The starting design is a 63-residue minibinder against protein ImuA from Rhodobacterales.

Target: MLELWPDVYLTLGRVHEACGPSRRSLAIMIAQKTQGPIFWIVPQWGTDYLHADGMISFINPGRLTFLSPKRAEDILWCVEEVLRSGAVPLVVVDLPSLPALTPIRRLHLAAETGMSDGTSRPLGLLLTPGDGGAPGVESRWQLTASHQGPNNSWQLERIRSRTDAPRSWQLSLNPSGYELRPFRKGSKLYSGE

Starting design: MKTKEEIREEYKKILEERLLDWYENIKGKFFTIDLTDDISAKVLGGETFLEIVMMVLKRLIKR

Folding the sequences together gives this model.
């Protein structure tokens, strides 16, 4: 398990989903908790890799390799091959639309192969539009900015997990680092308890 | 037209040239490599993970 913050875990060797307007920020926050190379798949017809370039300053850019396939059918194939290599601890893909179940099952199988053949337990991270909904993901997370001013604050939501109930947190970035707090008002209500 | 071996040799040459430029004059810049007609990579030259990155990129050109 990768621990991002107290009570916030990602199962290694699995494919997870991040959605919401700040999903690329969440990807960078996850990357900060990992070591080694990162592959980030951004389709050539997509414009969202420019936002990822703007976030490079939060991690060592020497970790990043961007892959830009021209054809839609190559997007998840690239992810699959990178996961299968077993050499890349984090693979991020910026998806313009929700994927089908069969490709996601192939990603999980590729990650299993990568773990058995390689030296890393890879994490696959699908960045999806809207409220997400990629079928077969291990967990689904949403990040939404709470403030636009000098305060860096977000709402983090675990929408779905194979192992854990839905739950929400307030996430803040302070000079000393990230601070995570359960949603005080209705936090148990949002966690589905 | 291009074989897998020809493509592999082409991008090795490109990386070596860009690593030399990076070492002498420019740090932290990404440069673009066309792996195939349909897939390109943007790679930061001269970084610690270059051998791993190249190994992974080879998987994408075996077509």

The binder's second strand pairs with a target strand, Ser40 and Lys42 making backbone hydrogen bonds to target Ser68 and Phe66. Its second helix lays Ile52, Val53, Val56, Leu57 and Leu60 across a largely hydrophobic surface that includes target Phe39, Trp77 and Ala87. Every structure and outcome here is a computed prediction, with no binding measured. All mutations are in the binder.

## Trial 1

Problem. What does the loop mutation Phe49Asp do?

Solution. It is expected to help. Phe49 lies against target Gly36, Pro37 and Arg63, whereas aspartate finds no lasting partner. Neighboring binder Thr48, however, gains a hydrogen bond to the backbone of target Gly62, so the smaller, polar residue may let the loop settle better. Asp49 joins the running best.

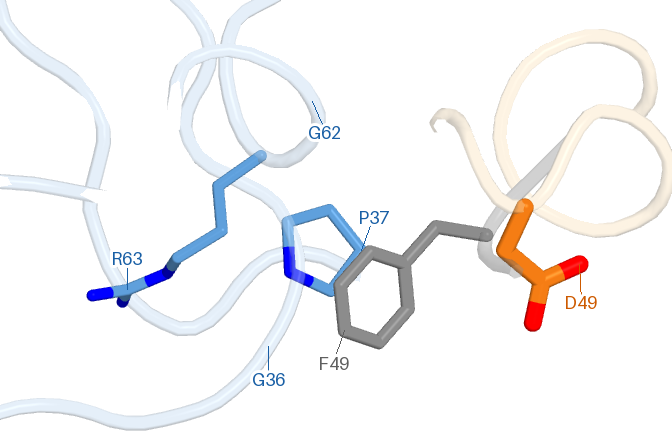
Phe49Asp near target Gly36, Pro37, Gly62 and Arg63, with the old side chain gray, the new one orange and target residues blue. These views use one predicted model apiece and draw its polar contacts as dashes; a bond that most other predictions lack is treated as absent in the text.

## Trial 2

Problem. How does Phe30Leu+Leu35Phe, in the first strand, fare?

Solution. The pair is inferior by the score. Position 30 loses its packing on target Phe66, and position 35 its faint touch on target Leu67. Binder Ile39, Val56 and Leu57 also shed hydrophobic contacts, which may outweigh a new one between binder Arg59 and target Arg84. Neither mutation can be blamed individually.

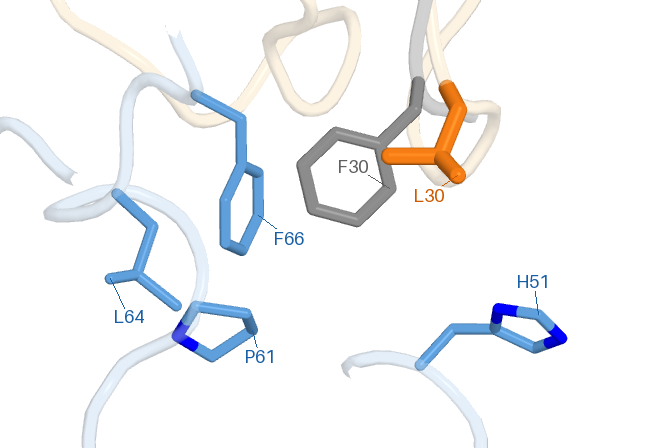
Phe30Leu beside target Pro61, Leu64 and Phe66.

## Trial 3

Problem. What follows from Leu60Arg, in the second helix?

Solution. It is expected to hurt badly. Leu60 nestles among target Leu67, Trp77, Cys78 and Glu81, and with arginine the binder cannot be placed reliably. Burying a charge in this mostly nonpolar pocket is probably too costly, even with a glutamate nearby.

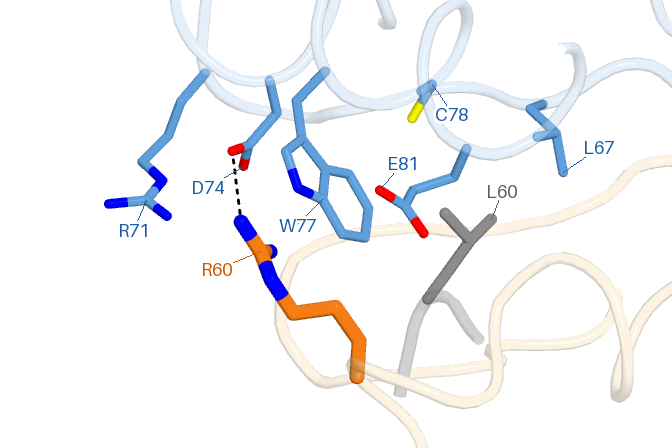
Leu60Arg with target Leu67, Trp77, Cys78 and Glu81.

## Trial 4

Problem. What about Leu60Glu+Arg63Tyr?

Solution. This variant is far inferior by the score, and its placement is again uncertain. Binder Arg63 only grazes target Trp77 in the running best, while Leu60 fills the pocket. Glutamate is the likelier culprit, given the previous trial, though it is not tested alone.

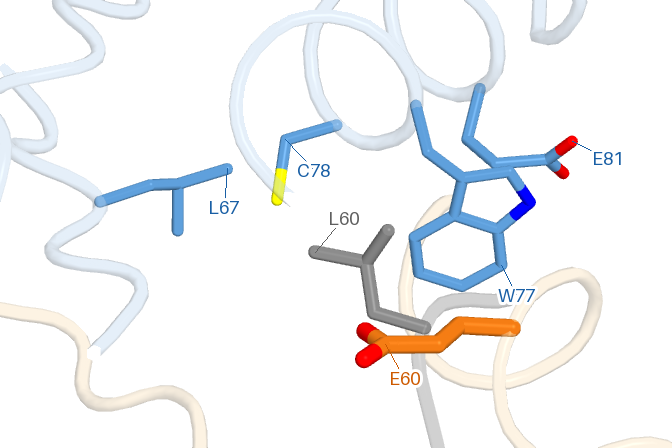
Leu60Glu with target Leu67, Trp77, Cys78 and Glu81.

## Trial 5

Problem. How does the second strand take Ser40Met+Lys42His?

Solution. A large loss is expected, and no dependable binding arrangement emerges. The original residues pair with target Ser68 and Phe66, and Lys42 also rests against Phe66. The new side chains could disturb that pairing, but their effects cannot be separated.

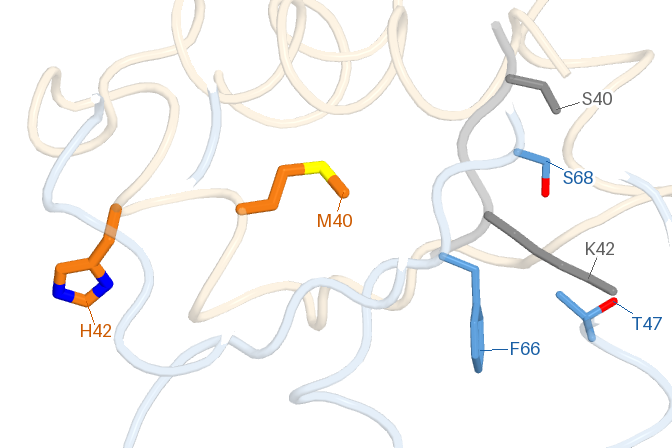
Ser40Met+Lys42His, overlaid on the earlier pose, near target Thr47, Phe66 and Ser68.

## Trial 6

Problem. What comes of two loop mutations, Asp38Asn+Arg63Tyr?

Solution. Together they are expected to help greatly. Asn38 preserves the backbone bond to target Lys70 and the packing on target Arg71, while removing a negative charge close to target Asp74. Tyr63 has no consistent contact, but binder Lys62 now leans on target Trp77; binder Val56 lets go of target Val88. Reduced repulsion is a plausible contributor, though the credit belongs to the pair. Both mutations enter the running best.

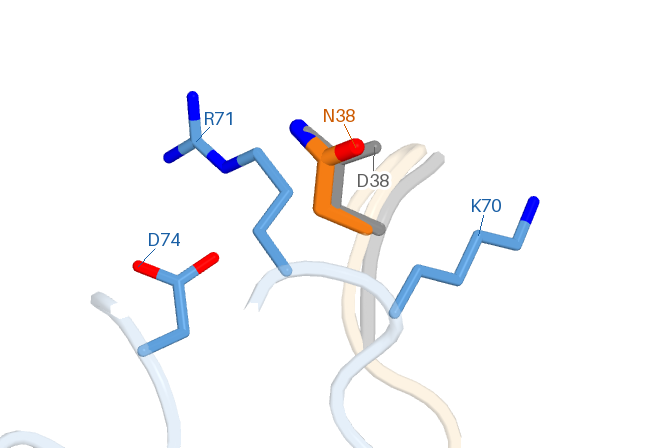
Asp38Asn beside target Lys70, Arg71 and Asp74.

## Trial 7

Problem. What happens when Glu47Asp shortens a loop side chain?

Solution. The result is inferior by the score. Aspartate sits more closely against target Gly62 than glutamate does, but binder Thr48 loses its hydrogen bond to that glycine. The bond appears to be worth more than the added packing.

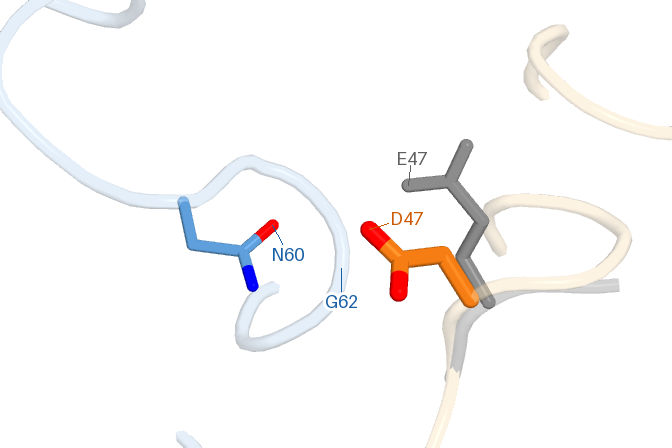
Glu47Asp near target Asn60 and Gly62.

## Trial 8

Problem. What is the effect of Ile52Phe, in the second helix?

Solution. It is expected to hurt considerably. Isoleucine fits against target Pro37 and Ala87, while phenylalanine holds neither. Both are hydrophobic, so the ring's size or shape is probably the obstacle.

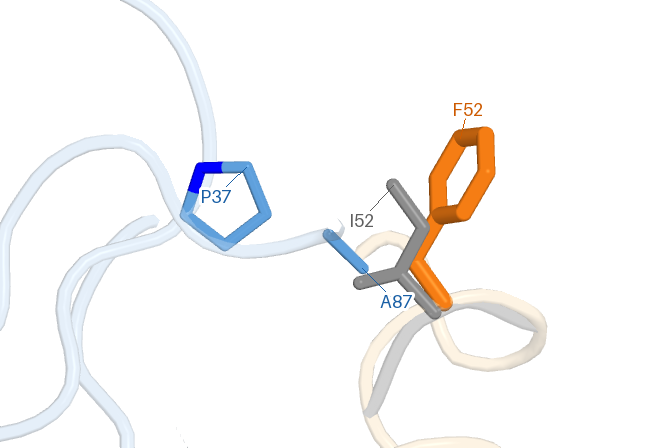
Ile52Phe with target Pro37 and Ala87.

## Trial 9

Problem. How does Thr48Val compare with the running best?

Solution. It is inferior by the score. Valine resembles threonine in shape but lacks its hydroxyl. The hydrogen bond to target Gly62 gives way to glancing contacts with target Gly62, Leu64 and Thr65, suggesting that the hydroxyl is what matters.

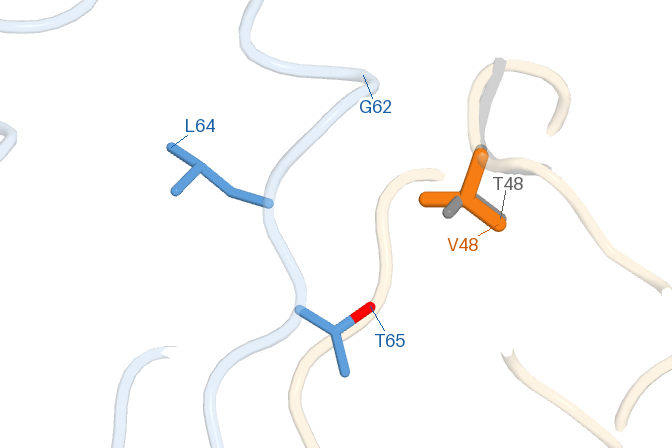
Thr48Val beside target Gly62, Leu64 and Thr65.

## Trial 10

Problem. What does Ile52Gln do?

Solution. Glutamine is expected to hurt, though less than phenylalanine. It only brushes target Pro37 and Ala87, and new packing of binder Val53 on target Thr65 evidently does not compensate. Together, the two substitutions suggest that this spot suits a compact, nonpolar side chain.

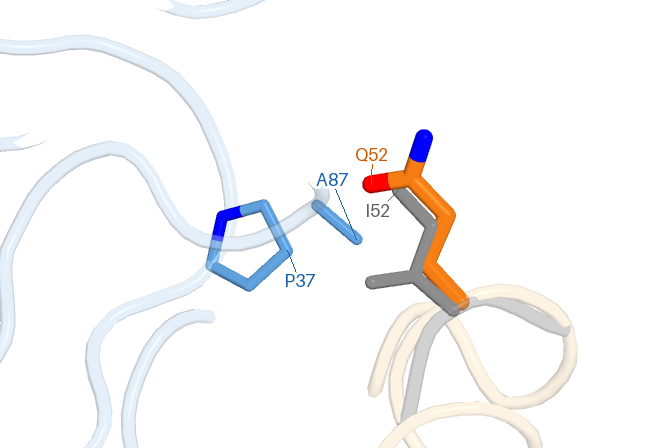
Ile52Gln with target Pro37 and Ala87.

## Trial 11

Problem. Where does Thr48Val+Tyr63Arg stand?

Solution. It is far inferior by the score. The bond to target Gly62 goes again, binder Arg63 sits near the like charge of target Arg71, and binder Lys62 leaves target Trp77. Since Thr48Val alone costs less, restoring arginine seems to add a penalty.

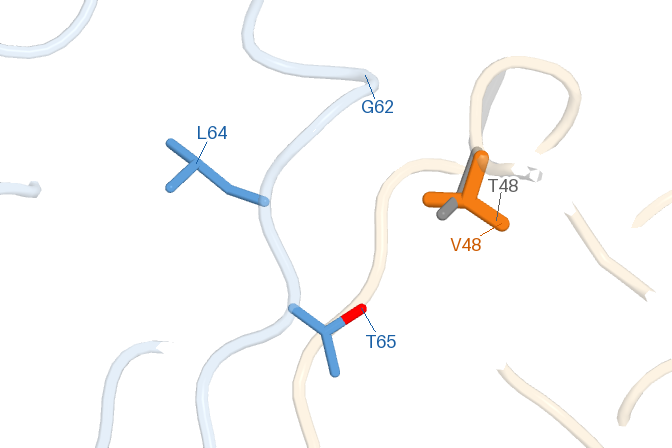
Thr48Val near target Gly62, Leu64 and Thr65.

## Trial 12

Problem. What follows from Val43Leu, in the second strand?

Solution. The mutation is expected to hurt. Valine skims target Thr65, and leucine adds only a light touch on target Leu64. Binder Val53 gains packing on target Thr65, but binder Thr48 loses its bond to target Gly62, perhaps because the longer side chain nudges the adjoining loop.

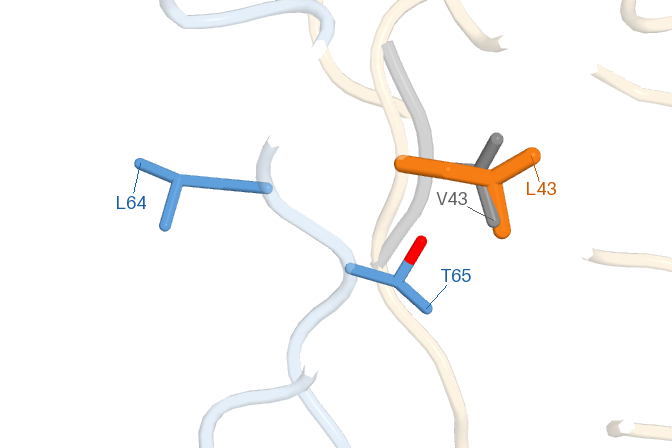
Val43Leu beside target Leu64 and Thr65.

## Trial 13

Problem. How does the charge reversal Glu47Lys fare?

Solution. It is inferior by the score. Either residue just grazes target Gly62. Binder Phe30 picks up target His51 and Ile56, yet the hydrogen bond from binder Thr48 disappears. Acidic Asp47 loses it too, so loop geometry is a likelier explanation than charge.

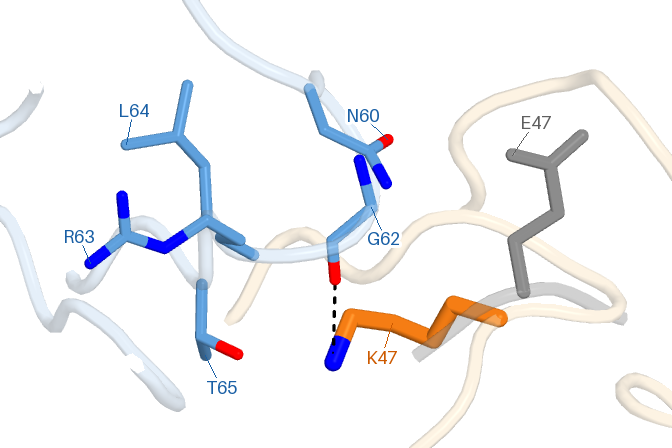
Glu47Lys near target Asn60, Gly62 and Arg63.

## Trial 14

Problem. What comes of Met54Leu+Tyr63Arg?

Solution. The pair is expected to hurt a great deal. Neither position engages the target consistently, before or after, so contacts do not explain this. The shared Tyr63Arg in Trial 11 casts suspicion on arginine without clearing Leu54.

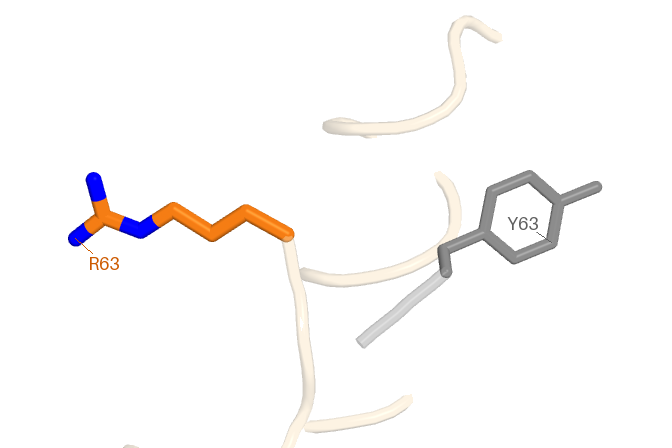
Tyr63Arg, with the old binder overlaid on the new pose and no target residue near enough to draw.

## Trial 15

Problem. What do Lys42Glu+Val53Asn do together?

Solution. They are far inferior by the score. Glu42 keeps the backbone bond to target Phe66 but no longer packs against it. Asn53 trades packing on target Phe39 for a hydrogen bond to target Thr65, and binder Phe30 gains target Ala52. Losing two contacts with aromatic residues may explain the drop, though each mutation's share is unknown.

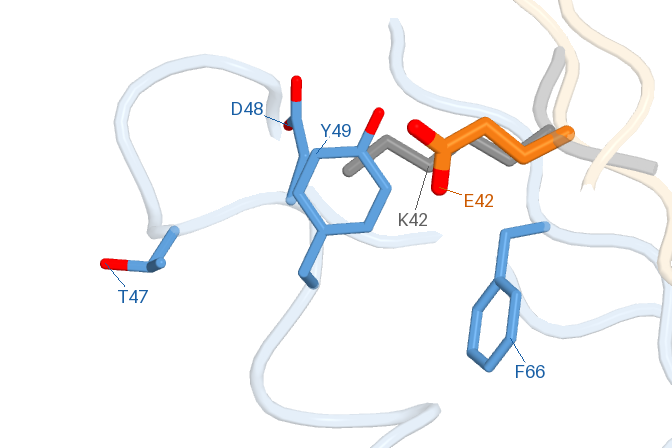
Lys42Glu near target Thr47, Asp48, Tyr49 and Phe66.

## Trial 16

Problem. What is the outcome of Val43Gly+Lys62Glu?

Solution. It is expected to hurt severely. Binder Glu62 lacks the lysine's contact with target Trp77. Gly43 scarcely reaches target Leu64, and binder Phe30 and Lys42 both come off target Phe66. Glycine may loosen the strand, and glutamate may suit the tryptophan's acidic surroundings poorly; either or both could be responsible.

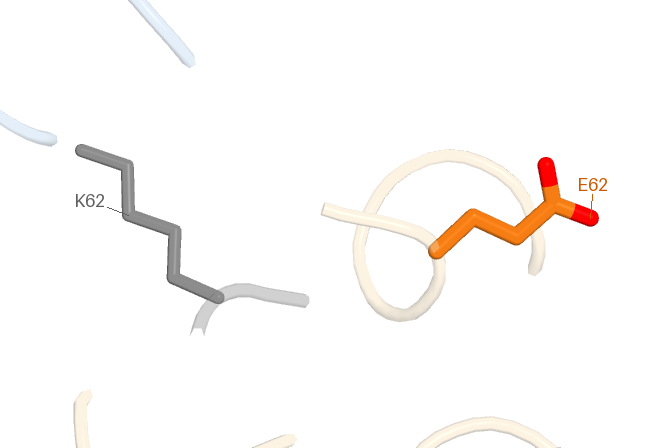
Lys62Glu, with the old binder overlaid on the new pose and no target residue within drawing range.

## Trial 17

Problem. How does Ser40Asn alone compare?

Solution. By the score, it is inferior. The backbone bond to target Ser68 survives, so the contacts offer no clear cause. Methionine also appears here in a losing variant, hinting that a small side chain fits best.

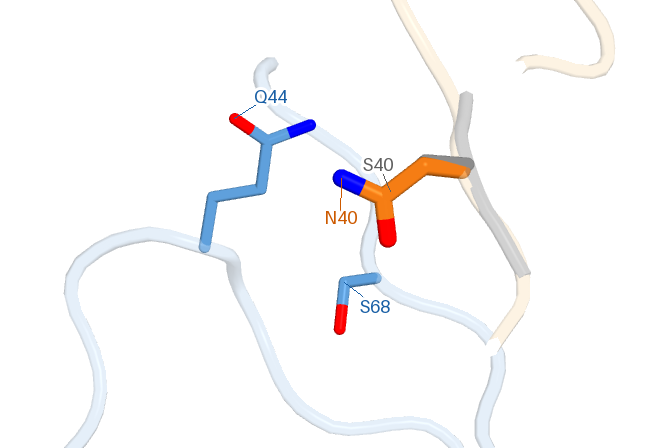
Ser40Asn beside target Gln44 and Ser68.

## Trial 18

Problem. What happens with Phe30Ala+Val43Ile?

Solution. The pair is about level by the score, and the running best stands. Ala30 gives up the ring's contacts with target Pro61, Leu64 and Phe66, and binder Lys42 stops packing on Phe66. In exchange, Ile43 presses on target Thr65, binder Leu44 reaches target Phe66, and binder Gly45 forms a backbone bond with target Gly62. Gains and losses may simply cancel.

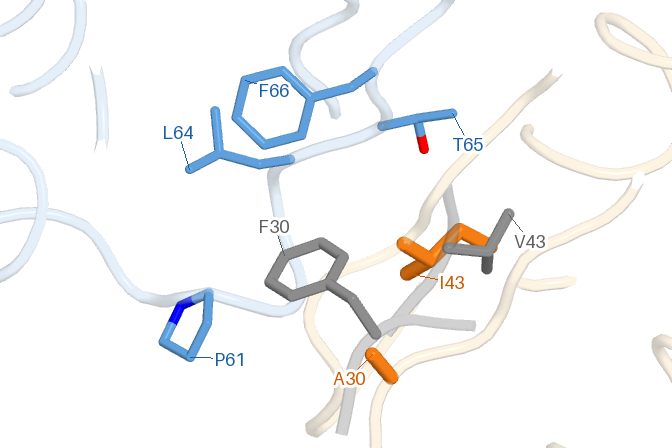
Phe30Ala+Val43Ile with target Pro61, Leu64, Thr65 and Phe66.

## The resulting design

The overall best comes from Trial 6 and carries Asp38Asn+Phe49Asp+Arg63Tyr. It is far superior to the start by the score, and its interface is predicted with confidence.

Final design: MKTKEEIREEYKKILEERLLDWYENIKGKFFTIDLTDNISAKVLGGETDLEIVMMVLKRLIKY

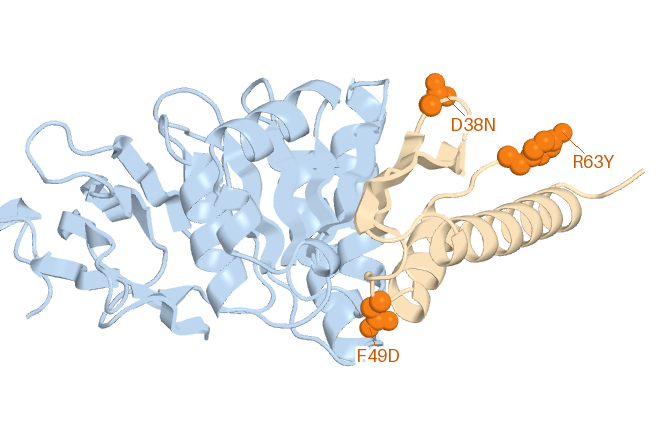
The whole complex, with the target pale blue, the binder pale orange and side chains that differ from the start as orange spheres.

## What this target wants

The predictions favor backbone pairing from binder positions 38, 40 and 42 to target Lys70, Ser68 and Phe66, with small serine at 40 and lysine at 42. They also favor a hydrophobic face: binder Ile39 and Leu60 around target Trp77 and Cys78, binder Val53, Val56 and Leu57 on target Phe39, and compact Ile52 against target Pro37 and Ala87. Binder Arg59 adds a salt bridge to target Glu81, though it is never varied.

In the binder's loops, the predictions prefer Thr48 bonded to target Gly62, flanked by Glu47 and Asp49, and neutral Asn38 together with Tyr63, with Lys62 resting on target Trp77. They argue against charge at binder position 60, an aromatic or polar residue at 52, a return to arginine at 63, and nearby changes that cost Thr48 its hydrogen bond.